# Nanobody variants against a Proteus capsid cement protein

The surface this nanobody covers on the Proteus capsid cement protein is a patch of short strands and neighbouring loops. It is largely polar, with lysines, asparagines, serines and a glutamate set among a few aliphatic side chains.

Target sequence: MAKNYIQAGNTIAIHNTTQHRIKSGQLVFVGKIATVALTDIAIKSVGDGITEGVFLLNKKVGITLKAGTVALVKNNEVVETEGMPAGMVWQDVEASDSAIAVKLNVAMPKQE

Starting nanobody: EVQLVESGGGLVQPGGSLTLSCAASGFTEDNTEDAWYRQAPGKKRELVAGIDTDGDPIYDDSVKGRFTISRDNAKNSVYLQMNSLRAEDTAVYYCARRDLSSGGPGPSVWGQGTLVTVSS

The two are predicted to dock like this:
Amino acid sequence: MAKNYIQAGNTIAIHNTTQHRIKSGQLVFVGKIATVALTDIAIKSVGDGITEGVFLLNKKVGITLKAGTVALVKNNEVVETEGMPAGMVWQDVEASDSAIAVKLNVAMPKQE
Amino acid sequence: EVQLVESGGGLVQPGGSLTLSCAASGFTEDNTEDAWYRQAPGKKRELVAGIDTDGDPIYDDSVKGRFTISRDNAKNSVYLQMNSLRAEDTAVYYCARRDLSSGGPGPSVWGQGTLVTVSS
């Protein structure tokens, strides 16, 4: 292992500064990095978020999305426009689908 | 203790109107997305109309201009006003709700459905 190795980089600390418990499986942004919380994280506490992999996220019903497009997130669900980039849509979805597979952090976040 | 109960289905003549209601119990109104789906015999369940957390509606093309979804947060209820009904609207109609504040994609909560039959 290289001497400048720190960690695998597949997890990052989530500092819960909100007024609500973060639930395991919740999509949480650390800056512009999309993460999925590995455990419940109490208020004023620190937990771990996964930064890599394909996860099922909420999708706004009524939109279609194609694999290979950027997954944008607003209000805790993937939307067609005007959202925070979370990754790449991993599989085609239809309007009636309420969940969508997203590979985290593979399509670079668009600057505001 | 999440429960959705639909009502308002029935037999109606072509061109008629019906209002479907979906009463929710045990839910907070924050960060919910609600939708109506329908399933005709031998067909896949399809989205009819949805209403997002901001109250913005969306409609399947087959019902635009004829159906209207609305939500009354005070009554914890979602409605589908169906006008100009056609025989092809015959289906079991299901209400579905997602609580988007509860983490990653949990299962949608579904009602048991209400039958709408459009027939002479």

Numbering runs sequentially along each chain, not by an antibody scheme. At the start, the binder's CDR3 lies across target Leu56 to Lys59, Asn76, Glu77, Ser98 and Ala99. CDR2 meets target Lys60, Gly62 and Asn75, while the framework rests against target Val61 and Ser96.

All structures and outcomes here are computed predictions, not measurements. Each variant carries one mutation in the binder and is compared with the reference, the best design up to that point.

## 1. Isoleucine 58 to threonine

The isoleucine 58 to threonine variant's predicted grip on the target is far looser than before. In the reference, this CDR2 isoleucine sits against target Gly62. With the smaller, more polar threonine, the binder cannot be placed reliably, perhaps because this design depends on that nonpolar contact.

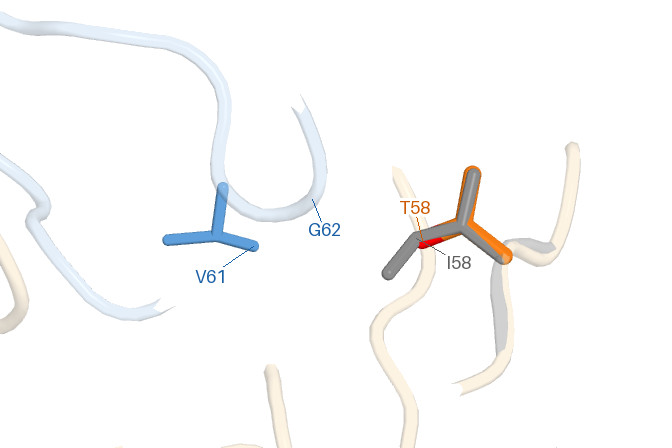
Isoleucine 58 (gray) to threonine (orange), overlaid on the reference pose, with target Val61 and Gly62 in blue. Each close-up shows one of several predicted models, with close polar atoms joined by dashes; the text follows the consensus of the predictions, so the two can differ.

## 2. Leucine 100 to isoleucine

The leucine 100 to isoleucine variant is predicted to bind far worse. Leu100 in CDR3 nestles against target Asn58 and Glu77, and its backbone hydrogen-bonds to target Asn76. Isoleucine is similarly hydrophobic yet yields no dependable complex, suggesting that branching nearer the backbone fits poorly.

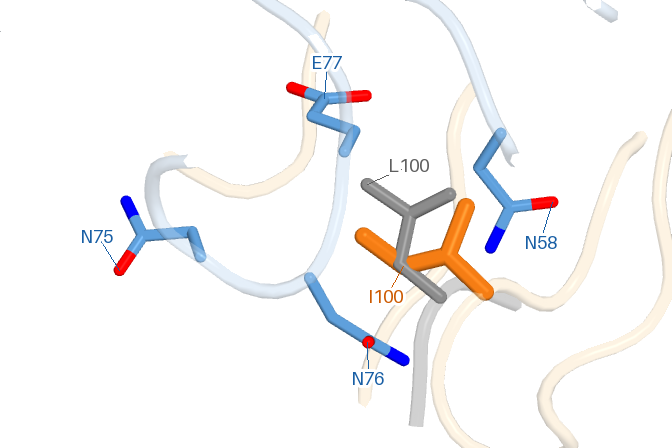
Leucine 100 to isoleucine, with target Asn58, Asn75, Asn76 and Glu77.

## 3. Leucine 100 to histidine

According to the prediction, leucine 100 to histidine makes the binder far worse at holding the target. Its placement becomes uncertain. A flat, polar ring may be a poor substitute for leucine against target Asn58 and Glu77.

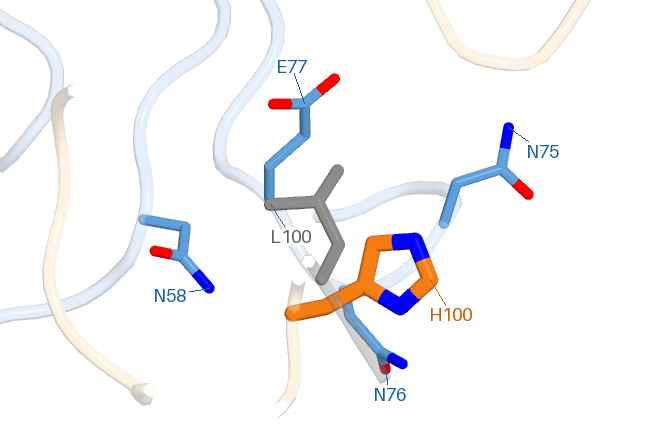
Leucine 100 to histidine on the reference pose, near target Asn58, Asn76 and Glu77.

## 4. Proline 105 to asparagine

With proline 105 changed to asparagine, the nanobody is expected to bind much less strongly. Pro105 in CDR3 covers target Leu56, Leu57, Asn58 and Ala99, and no clear binding arrangement survives its replacement. Asparagine probably sacrifices both nonpolar contact and the ring's restraint on the loop.

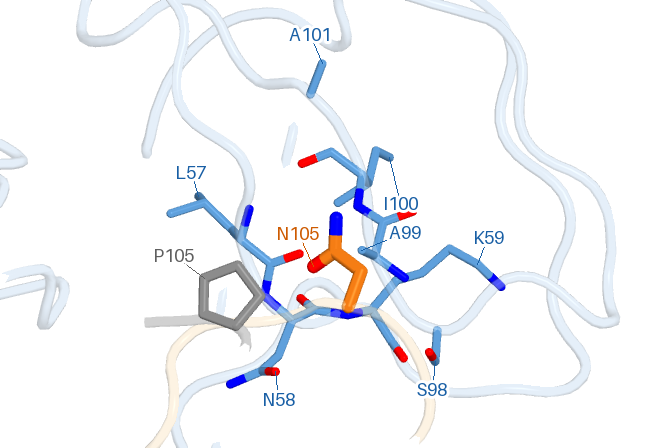
Proline 105 to asparagine on the reference pose, near target Leu57, Asn58 and Ala99.

## 5. Glutamate 33 to lysine

For glutamate 33 to lysine, the computed call is binding greatly weakened relative to the reference. Glu33 in CDR1 lies near target Glu77, so reversing its charge could remove a repulsion, but the variant has no reliable pose. Lysine may be too long, or repelled by target Lys59 and Lys60.

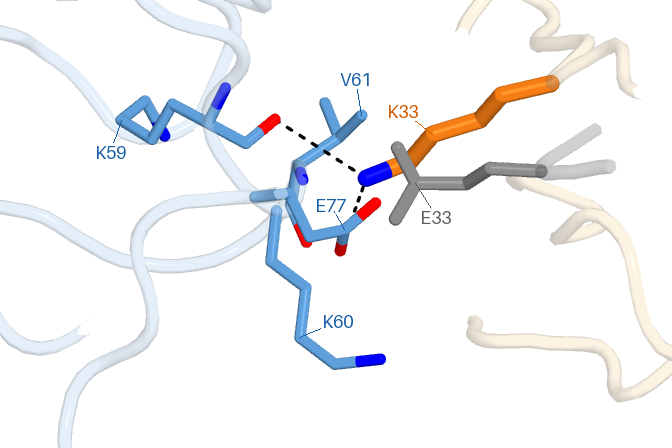
Glutamate 33 to lysine, with target Lys59, Lys60, Val61 and Glu77.

## 6. Glycine 106 to glutamine

The glycine 106 to glutamine variant's modelled grip is far looser. Binder Gly106 only grazes target Asn58, so lost contacts hardly explain why the complex becomes uncertain. CDR3 may need glycine's small size or backbone freedom next to its proline.

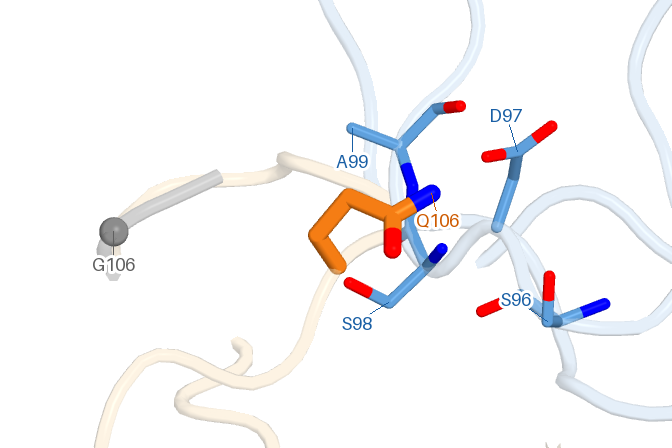
Glycine 106 to glutamine on the reference pose, beside target Ser96 to Ala99.

## 7. Threonine 32 to tyrosine

The threonine 32 to tyrosine variant is predicted to bind better and becomes the reference. Neither residue at this CDR1 position keeps steady contact with the target, so the benefit is probably indirect.

Binder Glu33 now leans on target Lys60, and the hydrogen bond to target Asn75 passes from binder Thr53 to Asp54. The backbone hydrogen bond between binder Gly104 and target Gly25 is lost.

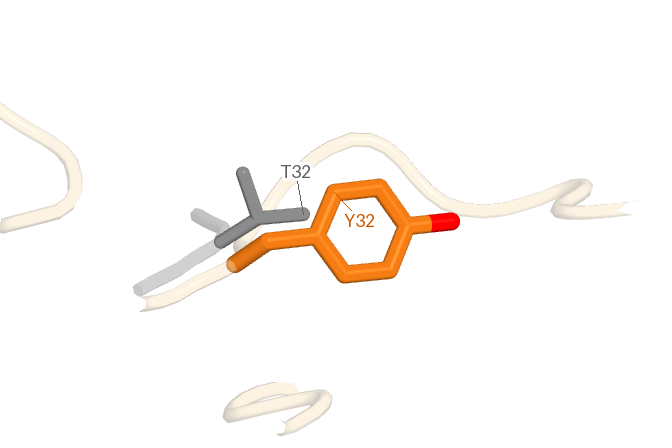
Threonine 32 to tyrosine, with no target residue near enough to draw.

## 8. Isoleucine 58 to threonine, with Tyr32

In the prediction, isoleucine 58 to threonine makes the Tyr32 binder far worse at holding the target. Replacing the isoleucine against target Gly62 again leaves no trustworthy pose, so Tyr32 alone does not make threonine acceptable.

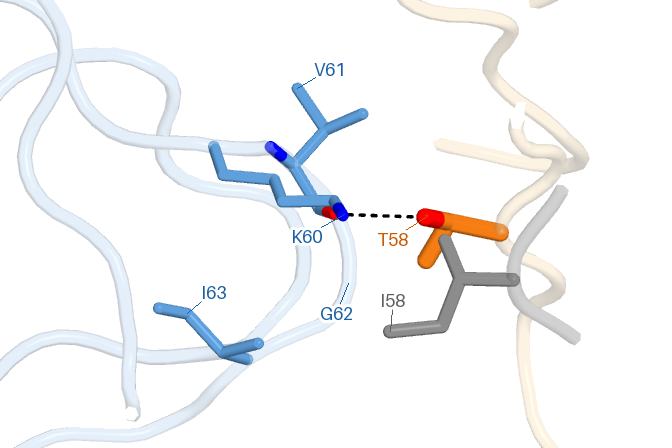
Isoleucine 58 to threonine, with target Lys60, Val61, Gly62 and Ile63.

## 9. Glutamate 33 to tyrosine

Bearing the glutamate 33 to tyrosine mutation, the nanobody is predicted to bind much less strongly. In the reference, Glu33 touches target Lys60 and Val61 and hydrogen-bonds to the Val61 backbone, despite the nearby charge of target Glu77. Tyrosine gives no settled complex, possibly because its ring crowds this loop.

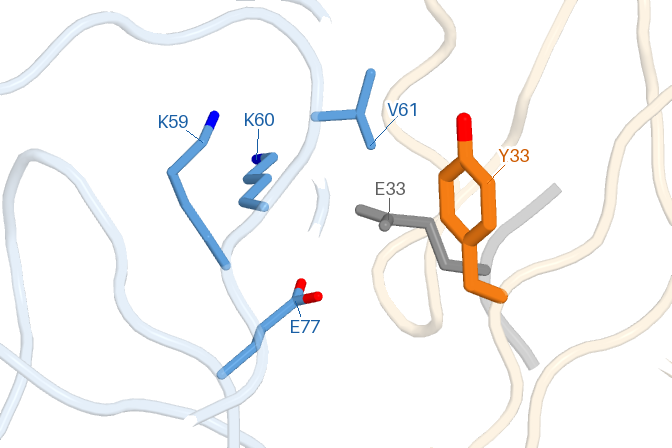
Glutamate 33 to tyrosine, with target Lys59, Lys60, Val61 and Glu77.

## 10. Arginine 98 to glutamate

For arginine 98 to glutamate, computed binding is sharply weakened. Arg98 in CDR3 forms a salt bridge with target Glu77 and hydrogen-bonds to target Asn58 and the backbones of target Lys59 and Ser98. The variant cannot be positioned with confidence. Glutamate cannot donate these bonds and would probably repel Glu77.

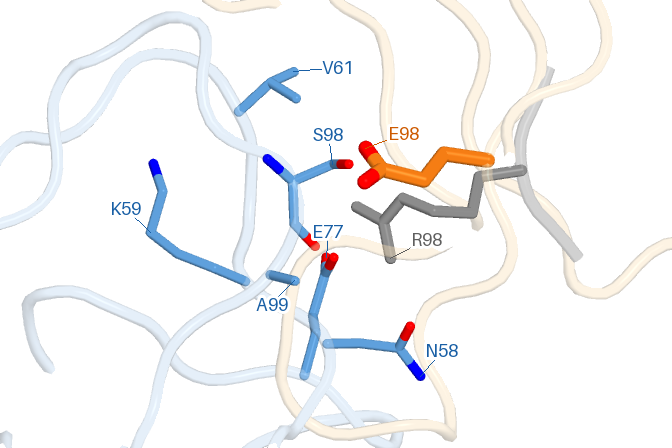
Arginine 98 to glutamate on the reference pose, near target Asn58, Lys59, Glu77 and Ser98.

## 11. Glutamate 33 to leucine

The glutamate 33 to leucine variant's predicted grip is far looser, with no well-defined pose. Leucine removes the negative charge beside target Glu77, but its side chain cannot hydrogen-bond to target Val61, and its branched bulk may not fit.

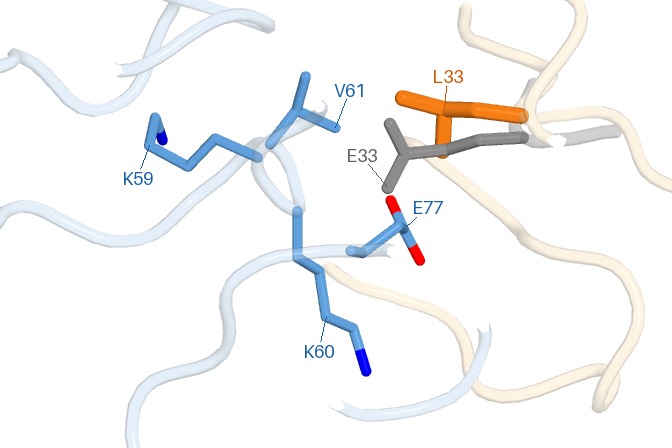
Glutamate 33 to leucine, with target Lys59, Lys60, Val61 and Glu77.

## 12. Leucine 100 to histidine, with Tyr32

The leucine 100 to histidine variant is again predicted to bind far worse. Leucine retains its contacts with target Asn58, Asn76 and Glu77 in the Tyr32 reference, and histidine still offers no convincing arrangement in their place.

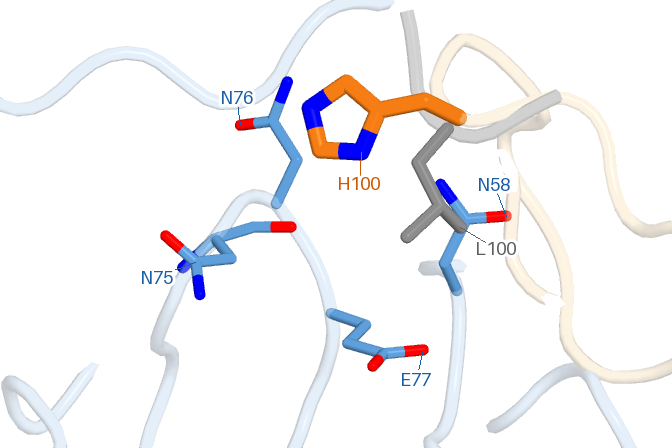
Leucine 100 to histidine on the reference pose, beside target Asn58 and Asn75 to Glu77.

## 13. Glutamate 33 to alanine

According to the prediction, glutamate 33 to alanine makes the binder better at holding the target, and it joins Tyr32 in the reference. Alanine gives up the contacts with target Lys60 and Val61 and only brushes target Glu77. Binder Arg98 also loses its packing against target Asn58 and its bond to the target Ser98 backbone.

Relief of charge repulsion plausibly outweighs these losses. Lysine, tyrosine and leucine also remove the acid, however, so small size appears to matter too.

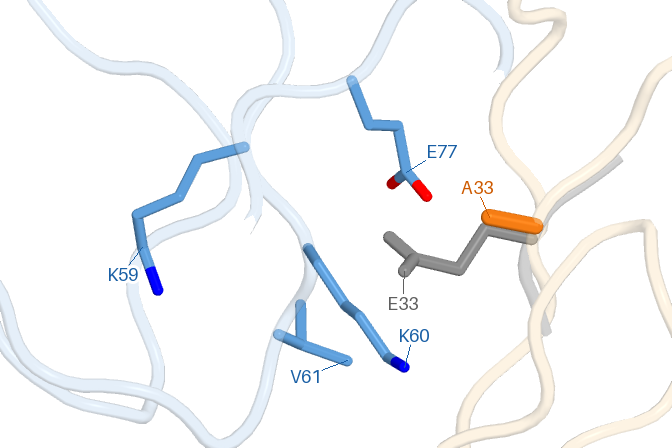
Glutamate 33 to alanine, with target Lys59, Lys60, Val61 and Glu77.

## 14. Isoleucine 58 to threonine, with Tyr32 and Ala33

Bearing isoleucine 58 to threonine, the nanobody is now expected to bind more strongly, and the mutation is carried forward. Threonine stays against target Gly62 and adds a hydrogen bond to the target Val61 backbone, although binder Tyr37 loses its packing against target Ser96.

Only Ala33 separates this variant from variant 8. Removing Glu33, which bonded to the same valine, may free that backbone for threonine's hydroxyl.

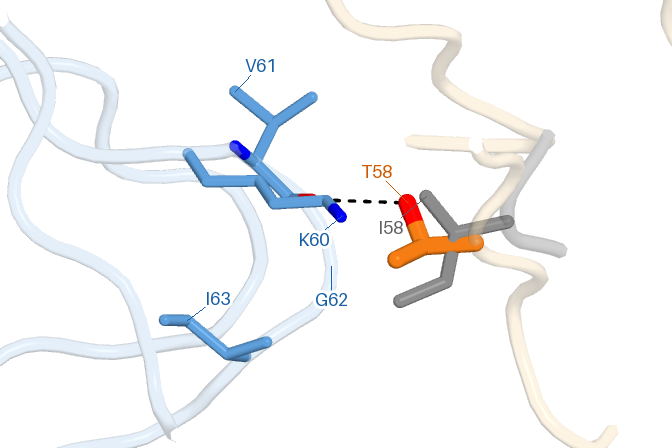
Isoleucine 58 to threonine, beside target Lys60 to Ile63.

## 15. Arginine 98 to serine

For arginine 98 to serine, predicted binding falls far below the reference, and the pose becomes unreliable. Serine is probably too short to link target Asn58, Lys59 and Glu77, and it has no charge for the salt bridge.

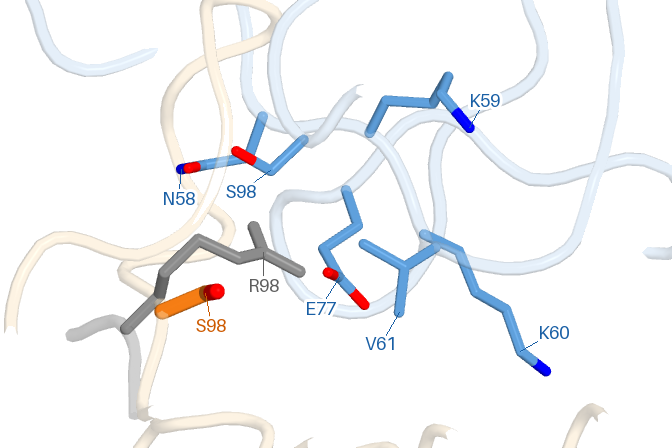
Arginine 98 to serine on the reference pose, near target Asn58, Lys59 and Glu77.

## 16. Aspartate 54 to tyrosine

The aspartate 54 to tyrosine variant's modelled grip is about as tight as before, so the reference keeps aspartate. Asp54 in CDR2 makes a salt bridge with target Lys74 and a hydrogen bond with target Asn75. Tyrosine lies against both instead, while binder Asn31 gains a hydrogen bond to Asn75. The exchange appears roughly even.

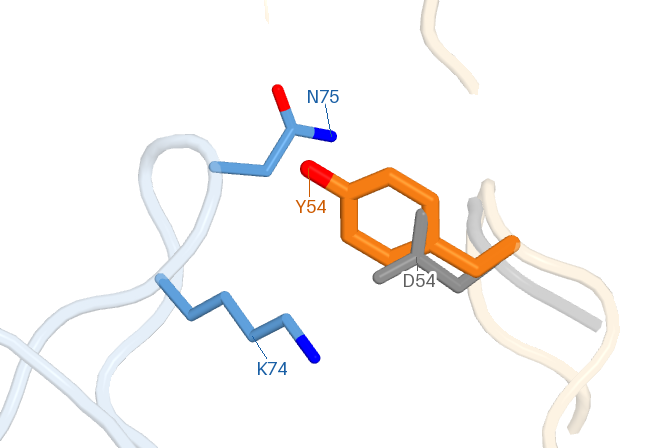
Aspartate 54 to tyrosine, with target Lys74 and Asn75.

## 17. Arginine 98 to leucine

The arginine 98 to leucine variant is predicted to bind far worse. The binder shifts, and leucine meets target Gln19 instead of the group around target Glu77. This suggests that arginine's polar bonds help fix where the binder sits.

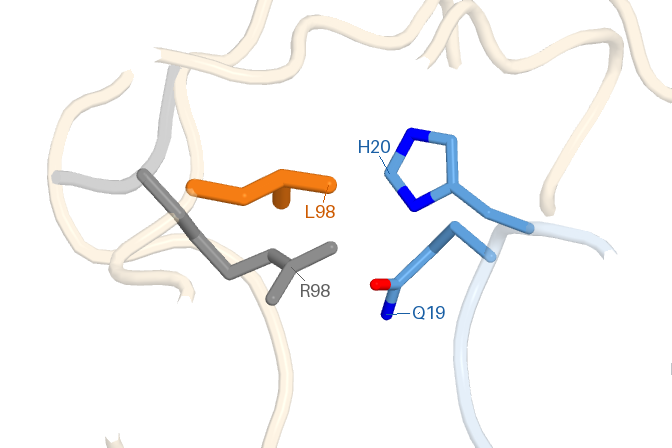
Arginine 98 to leucine, with the reference overlaid on the variant's pose near target Gln19 and His20.

## 18. Leucine 100 to tyrosine

As modelled, leucine 100 to tyrosine makes the binder worse at holding the target. Tyrosine contacts target Asn58, Asn76 and Glu77 and hydrogen-bonds to Glu77, but the backbone bond to Asn76 disappears.

The salt bridges from binder Arg98 to target Glu77 and from binder Asp54 to target Lys74 also go, and binder Asp52 ends up near the like charge of Glu77. The larger ring seems to gain contacts at its neighbours' expense.

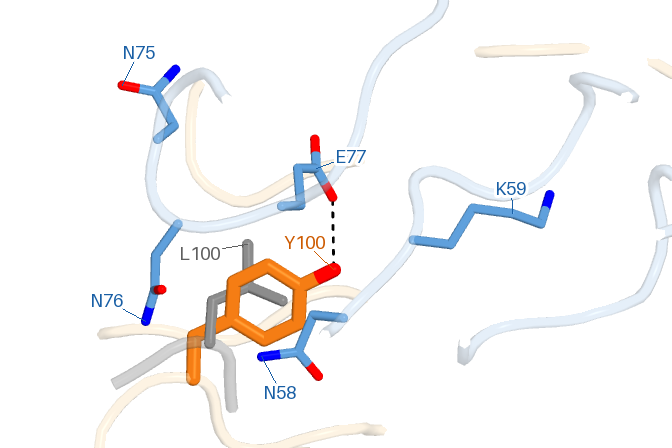
Leucine 100 to tyrosine, with target Asn58, Asn76 and Glu77.

## 19. Arginine 98 to histidine

With arginine 98 changed to histidine, the nanobody is predicted to bind much less strongly. No credible pose emerges. Shorter and mostly uncharged, histidine probably cannot pair with target Glu77 while reaching target Asn58 and Lys59.

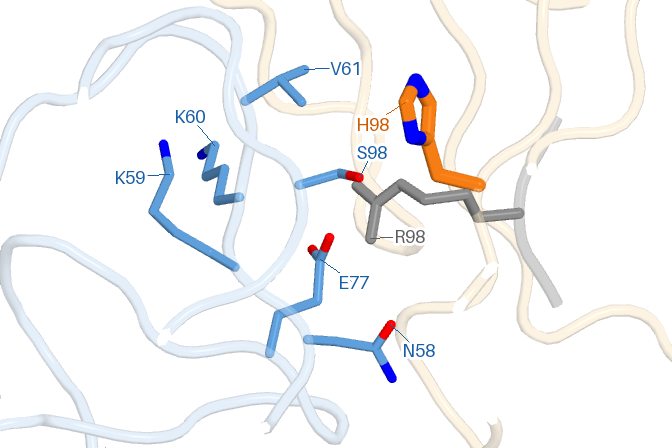
Arginine 98 to histidine on the reference pose, near target Asn58, Lys59 and Glu77.

## What this target wants from a binder

The best design is variant 14, combining threonine 32 to tyrosine, glutamate 33 to alanine and isoleucine 58 to threonine. Its predicted binding is far better than the starting design's, and its interface is modelled with confidence.

Final sequence: EVQLVESGGGLVQPGGSLTLSCAASGFTEDNYADAWYRQAPGKKRELVAGIDTDGDPTYDDSVKGRFTISRDNAKNSVYLQMNSLRAEDTAVYYCARRDLSSGGPGPSVWGQGTLVTVSS

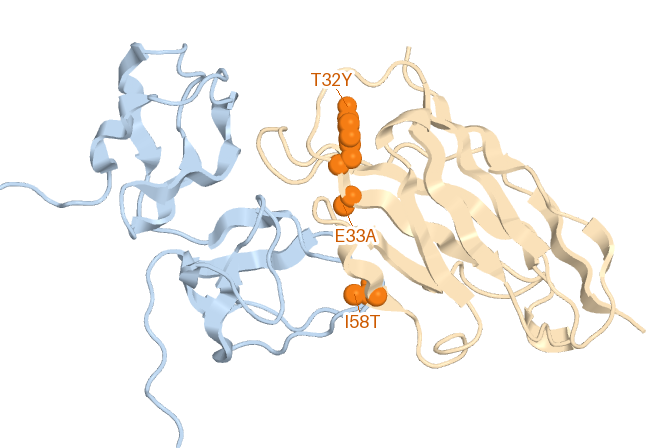
The whole final complex, with the target pale blue, the binder pale orange and its Tyr32, Ala33 and Thr58 side chains as orange spheres.

The predictions favor preserving the core of CDR3. Binder Arg98 supplies a long, positive hydrogen-bond donor for target Asn58, Lys59 and Glu77. Binder Leu100 and Pro105 provide nonpolar shapes around target Asn58, with Gly106 alongside. Every replacement tried at these four positions fares worse, even the conservative leucine to isoleucine.

Around that core, they favor a small, neutral side chain at binder position 33 and tyrosine at 32. Threonine at 58 helps only once Ala33 is present, and position 54 accepts either aspartate's polar bonds or tyrosine's packing. Binder Asp52 pairs with target Lys60, while framework Tyr37 and Leu47 cover target Ser96 and Val61, though no variant tests these three.

The predictions argue against bulk or negative charge at binder position 33, against giving up the arginine at 98, and against aromatic rings at 100.